# Side-chain replacements in a minibinder against a bacterial DUF6314 protein

The starting design was a 72-residue minibinder that laid its second strand alongside a strand of the target, a bacterial DUF6314 domain-containing protein. All structures and binding effects here were computed, not measured.

Target: MAEIEALIQRLWRQLPQIGAFAFTASNAEGSATDWCGSGEGEVVVTDHQGGWLFAEQGRYTTPHGRVLAMHNRFWWQRGEQGIRLSHLRYEQPVVLFELLPQADGCWLTAEPHLCGQDHYSAELTPSGDGFLLGWQITGPRKNERLSYRYQE

Starting design: MIRRYTLHIHIPHRGDFDDEFEVDDDNVDLRDEALAAVKEFLAEMPSVDAEITVTIDGDVYEYDGETLKYIR

In silico complex, binder last:
């Protein structure tokens, strides 16, 4: 209990220190062709209803080399046993998954989160200057992986 | 004269993306150019679940799966 609370508090305090992101997106065996490529940019973190709003803005590069401006909003909420991540569009949050701390200091989803016919799961690995966040999305037509690096 | 149109691409649970284009040819229909650009994007990303709108000179059009329809 006290060790779990300390882990939650440590990540919770790191979130507002994040200032940059980078990600790669790819598809694994069994996936139809889908969204992939890489992105990078800046993160502005603000308080939103007692949680942390990650306002992300940057550039996304498709596998064909096309560069698009990108923007995204993620909402991090602290729970009793973990931390929830939602995608926020037009102030309507869509829950993606809930991360639970592990004894080794990493974070995992306890159960894949079902959205439509797709299951969302994730792993978060803290570091001294940020964290890595890996997503897995699986469904009838999807086997997608996203790898985010968030840095202070 | 240089004219511009912008594709606004929303991919659920992934984010929002903008792609801006310039055309220096007064004889082209920008709605036709934008529709072709939308179809080219979807051809590169055939399984992406995207919602696409286009802005041309302040007017907004929605891609309905076949064509661009003015919405405001």
């Amino acid at each position: 209990m006290a060790e779990i609370e300390a882990l939650i508090q440590r990540l919770w305090r790191q979130l507002p220190q994040i200032g940059a992101f980078a990600f790669t997106a790819s598809n694994a065996e069994g996936s139809a062709t889908d969204w992939c490529g890489s992105g990078e940019g800046e993160v502005v973190v603000t308080d939103h209803q007692g949680g942390w709003l990650f306002a992300e803005q940057g550039r996304y590069t498709t596998p064909h080399g096309r560069v698009l401006a990108m923007h995204n909003r993620f909402w991090w909420q602290r729970g009793e046993q973990g931390i929830r991540l939602s995608h926020l569009r037009y102030e309507q949050p869509v829950v993606l998954f809930e991360l639970l701390p592990q004894a080794d200091g990493c974070w995992l989803t306890a159960e894949p989160h079902l959205c439509g016919q797709d299951h969302y799961s994730a792993e978060l690995t803290p570091s001294g200057d940020g964290f890595l966040l890996g997503w897995q999305i699986t469904g009838p037509r999807k086997n997608e992986r996203l790898s985010y690096r968030y840095q202070e | 004269m240089i004219r511009r149109y912008t594709l606004h691409i929303h991919i659920p649970h992934r984010g929002d993306f903008d792609d801006e284009f310039e055309v220096d040819d007064d004889n082209v229909d920008l709605r036709d150019e934008a529709l072709a650009a939308v179809k080219e994007f979807l051809a590169e990303m055939p399984s992406v679940d995207a919602e696409i709108t286009v802005t041309i000179d302040g007017d907004v059009y929605e891609y309905d799966g076949e064509t661009l329809k003015y919405i405001r």

Binder D16 and D18 paired backbone to backbone with target H71 and A69. Between them, F17 rested on target W35, Y60, L68 and M70, while binder I11, R14, M45 and V48 also gathered around W35. Salt bridges linked binder R14 to target E144, binder D16 and E51 to target R89, and binder D19 and E44 to target R66.

## Round 1: D19L/S47D/A50G

Upon D19L/S47D/A50G, the complex was predicted to form far less readily than with the starting design. No reliable pose emerged. Leucine could not keep D19's salt bridge to target R66, aspartate at loop position 47 may have repelled target D34, and glycine may have loosened that loop.

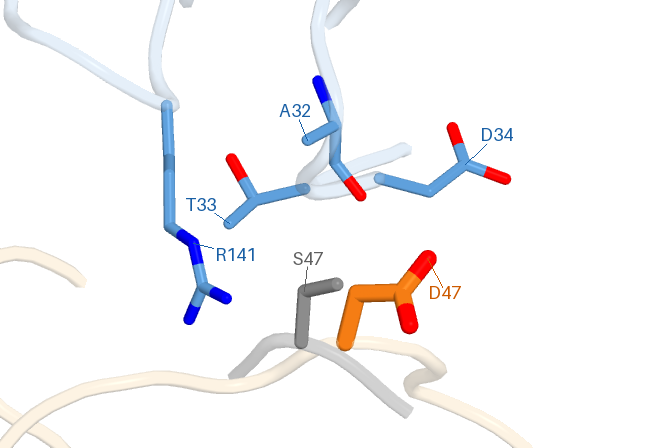
S47D near target T33, D34 and R141, with the old side chain gray, the new one orange and target residues blue. In every panel, a dashed line is a polar contact in that particular model; the text follows the consensus of the predictions, so the two can differ.

## Round 2: G15Y/F41E/S47Q

Predicted binding by G15Y/F41E/S47Q trailed that of the current lead, still the starting design. Its placement was uncertain. Tyrosine may have crowded strand 2 where G15 had grazed target H71, N72 and H87, while F41E put a helix charge near hydrophobic target L68.

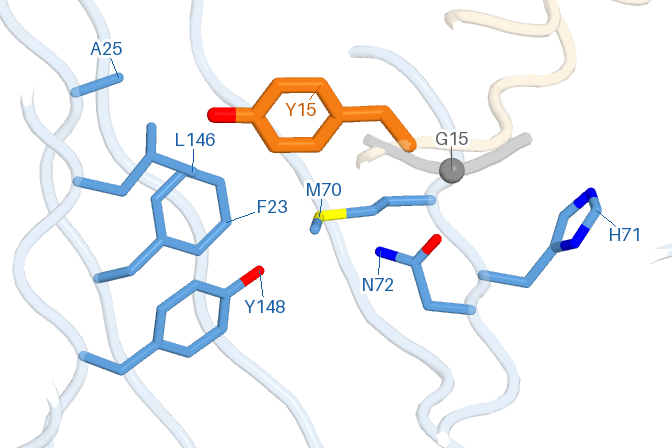
G15Y with target M70, H71 and N72.

## Round 3: H13D

The H13D mutant was classed as affinity-neutral in the prediction and was not kept. The loop histidine had packed against target V94, C115 and Y120. Aspartate instead hydrogen-bonded to Y120, perhaps offsetting the loss of that packing and of binder D16's bridge to target R89.

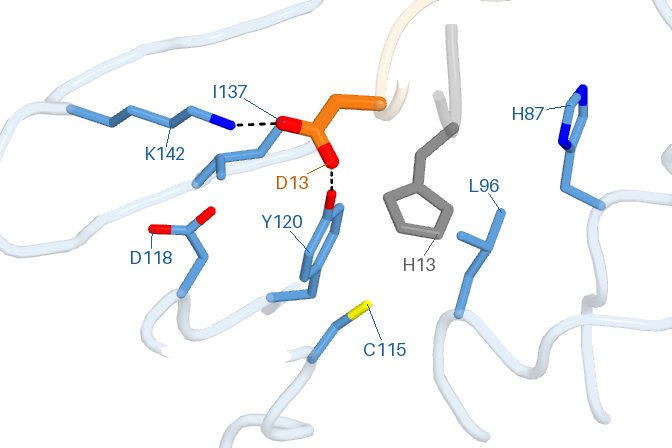
H13D with target L96, C115 and Y120.

## Round 4: D16E

D16E, when placed in the current lead, left predicted binding about where it was, so D16 stayed. The longer acid preserved both the strand pairing with target H71 and the salt bridge to target R89. Extra packing against R89 brought no evident benefit.

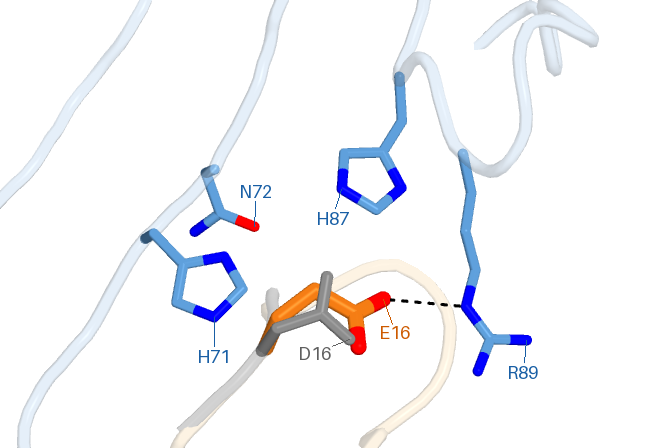
D16E with target H71 and R89.

## Round 5: V48Y

V48Y was flagged as probably tighter in the prediction and became the current lead. The loop valine had touched target W35, whereas tyrosine reached target A32, T33, R141 and K142. Binder I9 and F41 gained contact with W35 as R14 lost it, so either the ring's broader surface or this repacking could have helped.

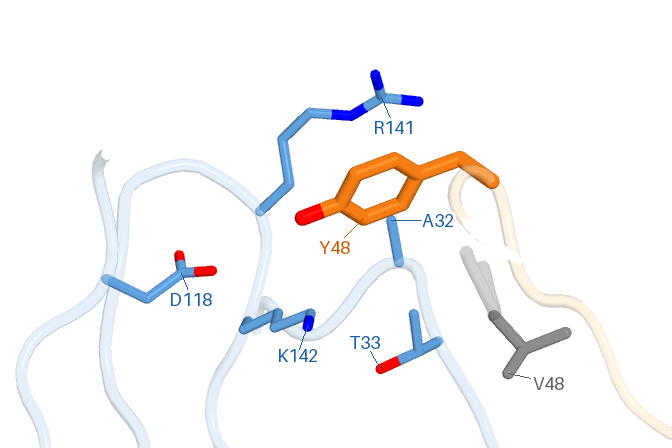
V48Y with target A32, T33, R141 and K142.

## Round 6: F17H/E44G/E51D

With F17H/E44G/E51D, the modelled complex formed less readily than with the current lead. Histidine kept F17's neighbors, though its polar ring probably suited them less. Glycine traded helix residue E44's bridge to target R66 for backbone bonds to target T33 and D34, and the shorter D51 in strand 3 lost its bridge to target R89.

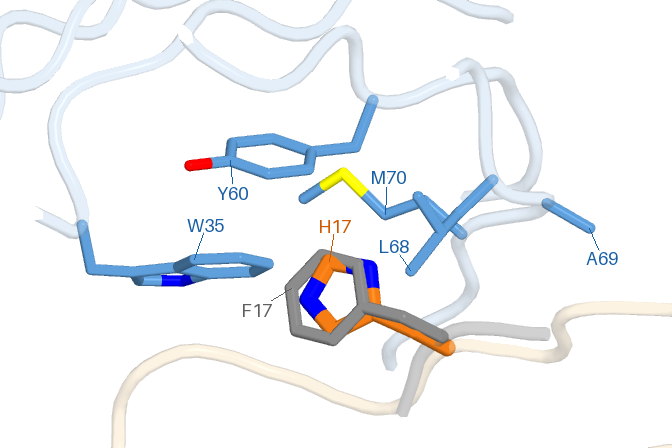
F17H with target W35, Y60, L68 and M70.

## Round 7: R14T/M45W/Y48Q

Computed binding by R14T/M45W/Y48Q fell far behind the current lead. Threonine gave up R14's salt bridge to target E144. In the binder loop, W45 retained target W35 but not Y60 or T62, and Q48 found no stable partner. Any of these losses could have contributed.

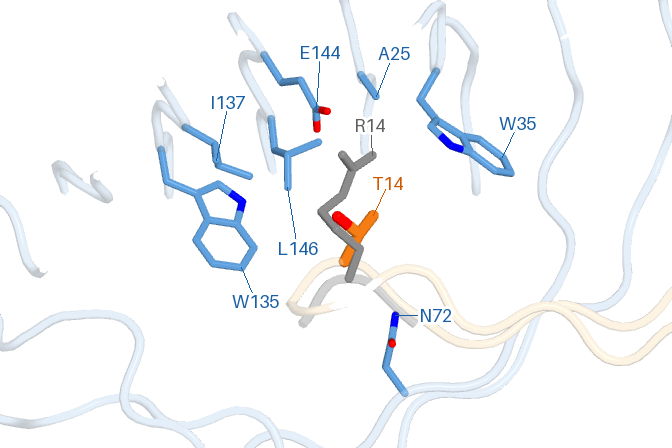
R14T with target N72, I137 and E144.

## Round 8: H13S/F17P/F41V

H13S/F17P/F41V was classed as strongly affinity-reducing in the prediction, with no dependable pose. Proline lacks a backbone NH and probably distorted the pairing strand, besides removing F17's ring. Serine and valine also shrank side chains that had packed near target V94 and L68, respectively.

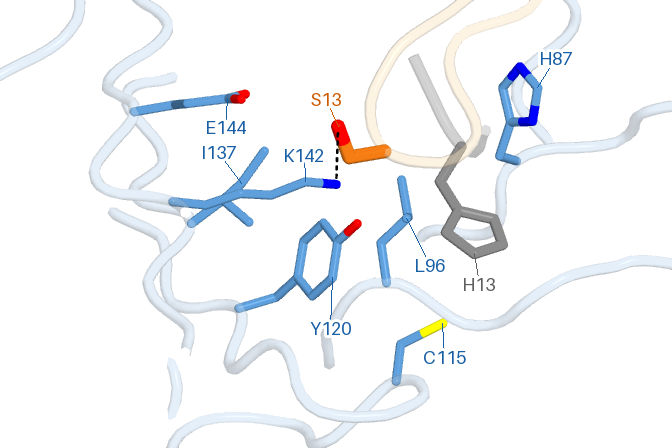
H13S with target L96, C115 and Y120.

## Round 9: D19E

Placed in the current lead, D19E left expected binding essentially unchanged and was set aside. Both acids at this strand 2 position bridged to target R66 and lay against target L68, suggesting that either length fitted.

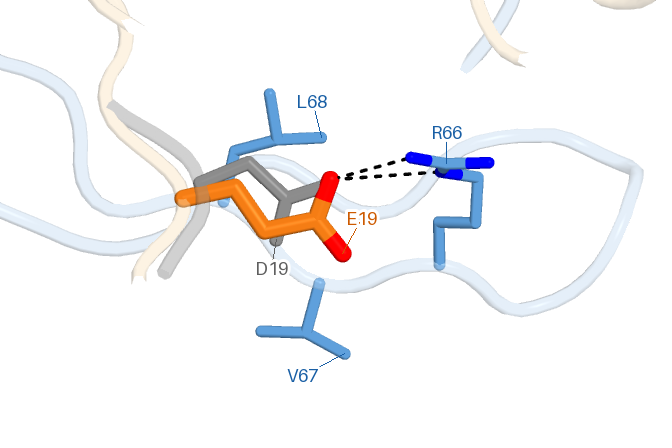
D19E with target R66, V67 and L68.

## Round 10: S47G

The prediction flagged S47G as probably looser than the current lead. Serine had only brushed target T33 and W35, and glycine only brushed T33 and R141. The cost may have been indirect: binder Y48 gained contacts, but I9 left target W35 and F41 left target R66 and L68.

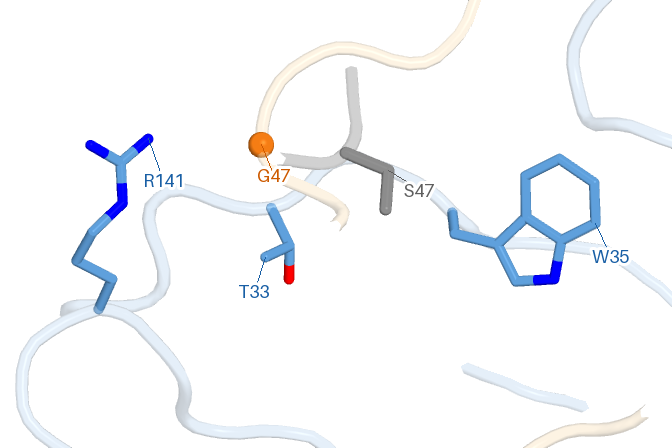
S47G with target T33, W35 and R141.

## Round 11: P46L

Upon P46L, the complex was predicted to form about as readily, and proline stayed. Both loop residues made a backbone hydrogen bond with target D34, and leucine added one to target T33. Reliance on the backbone may explain the tolerance, despite some contacts lost elsewhere.

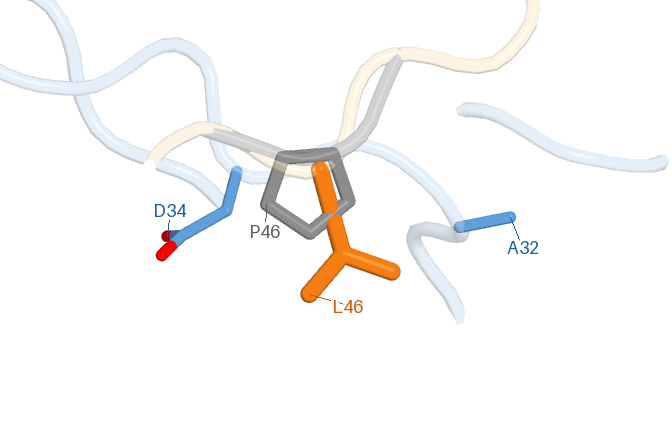
P46L with target A32 and D34.

## Round 12: H10F/F17N/D19P

Modelled binding by H10F/F17N/D19P trailed the current lead by a wide margin. In strand 1, F10 still packed against target R89 but lost the hydrogen bond. Asparagine bonded to the backbone of target A69 yet kept only L68 of F17's packing partners. Proline removed D19's bridge to target R66 and may have bent the strand.

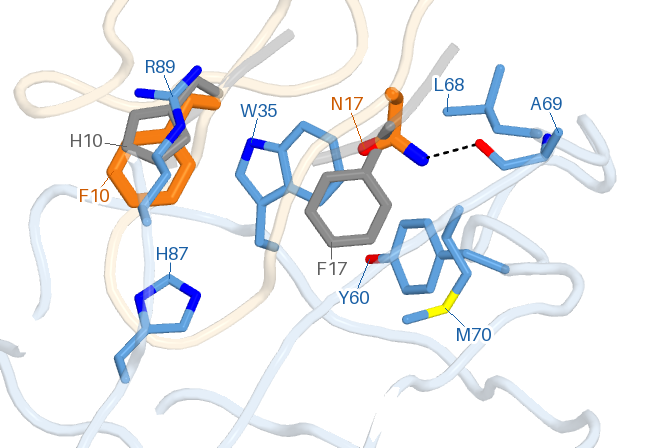
F17N and H10F with target W35, L68, A69, H87 and R89.

## Round 13: R14L/D16L/M45N

The predicted classification for R14L/D16L/M45N was affinity-reducing. Both leucines preserved backbone hydrogen bonds but gave up salt bridges, to target E144 and R89 respectively. Asparagine merely skimmed the surface around target W35 and T62 that M45 had covered. Lost charge and lost packing could not be separated.

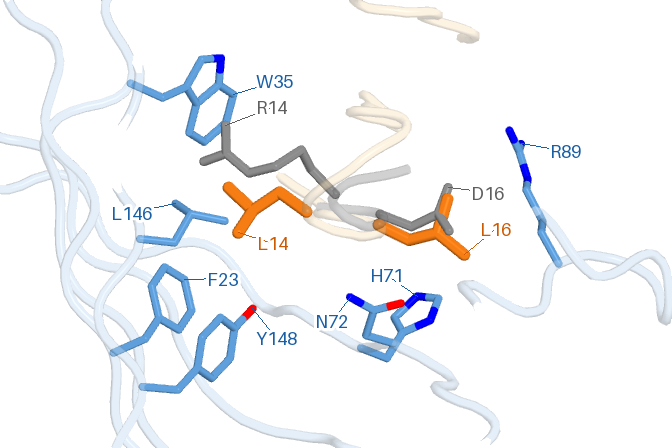
R14L and D16L with target W35, H71, N72 and R89.

## Round 14: D19E/S47G/Y48V

D19E/S47G/Y48V, when placed in the current lead, shifted predicted binding favorably, and all three replacements were carried forward. E19 kept the bridge to target R66 and added packing against it, the G47 backbone bonded to target R141, and V48 returned to target W35. Binder R14 also gained target W35 and Y120.

With tyrosine at 48, D19E alone had been neutral and S47G unfavorable, so the effects apparently depended on context. Perhaps glycine let the loop approach R141 closely only once the bulky ring was gone.

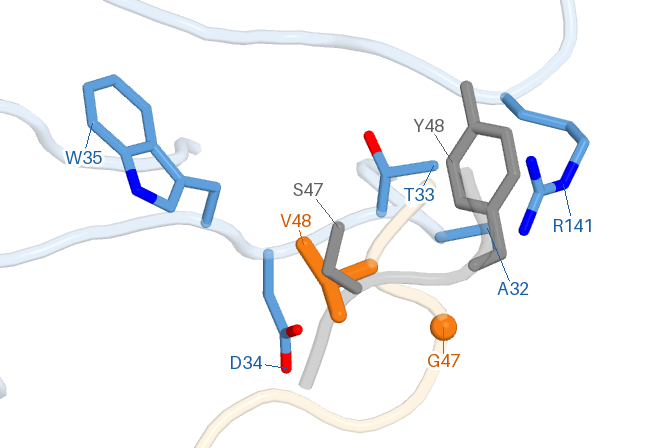
Y48V and S47G with target T33, W35 and R141.

## Round 15: F17V/E19Q/E44L

F17V/E19Q/E44L was flagged in the prediction as probably far looser than the current lead. No trustworthy pose was available to explain it. Valine removed F17's ring, glutamine neutralized the charge facing target R66, and leucine could not reproduce E44's hydrogen bonds to target T62 and H64.

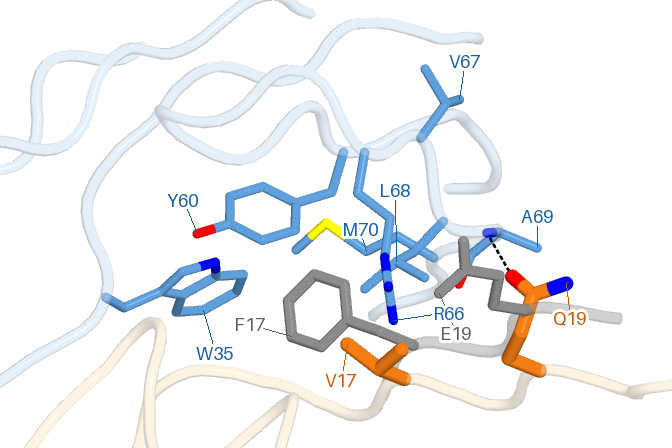
F17V and E19Q with target W35, Y60, R66 and L68.

## Round 16: V48A

Upon V48A, the modelled complex formed far less readily. Alanine lost valine's contact with target W35, and binder R14 let go of target Y120. New contacts from binder E44 and P46 did not compensate. This lone replacement suggested that position 48 needed enough bulk to reach the target.

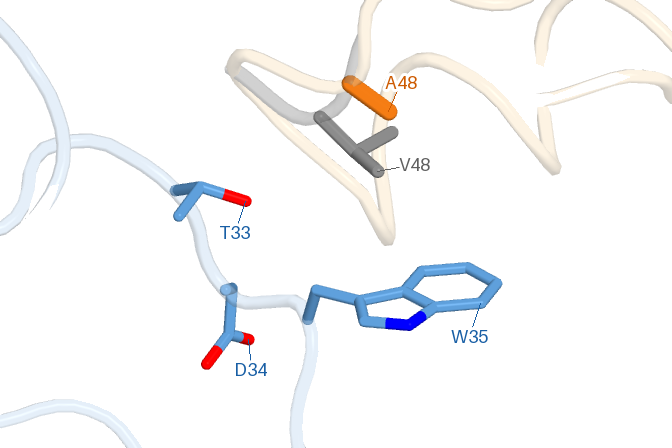
V48A with target T33, D34 and W35.

## The final design and what the target wants

The best design came from round 14. It differed from the start only by D19E/S47G, yet its predicted binding was far better, with a confidently modelled interface.

Final design: MIRRYTLHIHIPHRGDFDEEFEVDDDNVDLRDEALAAVKEFLAEMPGVDAEITVTIDGDVYEYDGETLKYIR

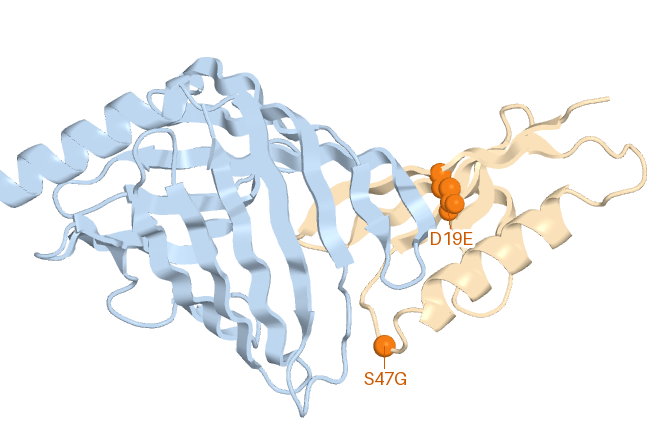
The final complex, with the target pale blue, the binder pale orange and side chains that differ from the start as orange spheres.

The predictions favor a binder strand paired with target A69 and H71, with phenylalanine at 17 covering target W35, Y60, L68 and M70. Every variant lacking F17 fared worse, although each carried other replacements. Around that core, they favor arginine at 14 for target E144, an acid of either length at 16 and 19 for target R89 and R66, and methionine at 45 beside W35. The evidence against removing these also came from combined replacements.

At binder position 48, the predictions favor a substantial packing side chain matched to its neighbor: tyrosine with S47 or, best, valine with G47 in the presence of E19. Positions 13 and 46 each tolerated a single replacement. The predictions argue against alanine at 48 and, less directly, against proline in the pairing strand, small or polar residues at 17, and loss of the flanking salt bridges.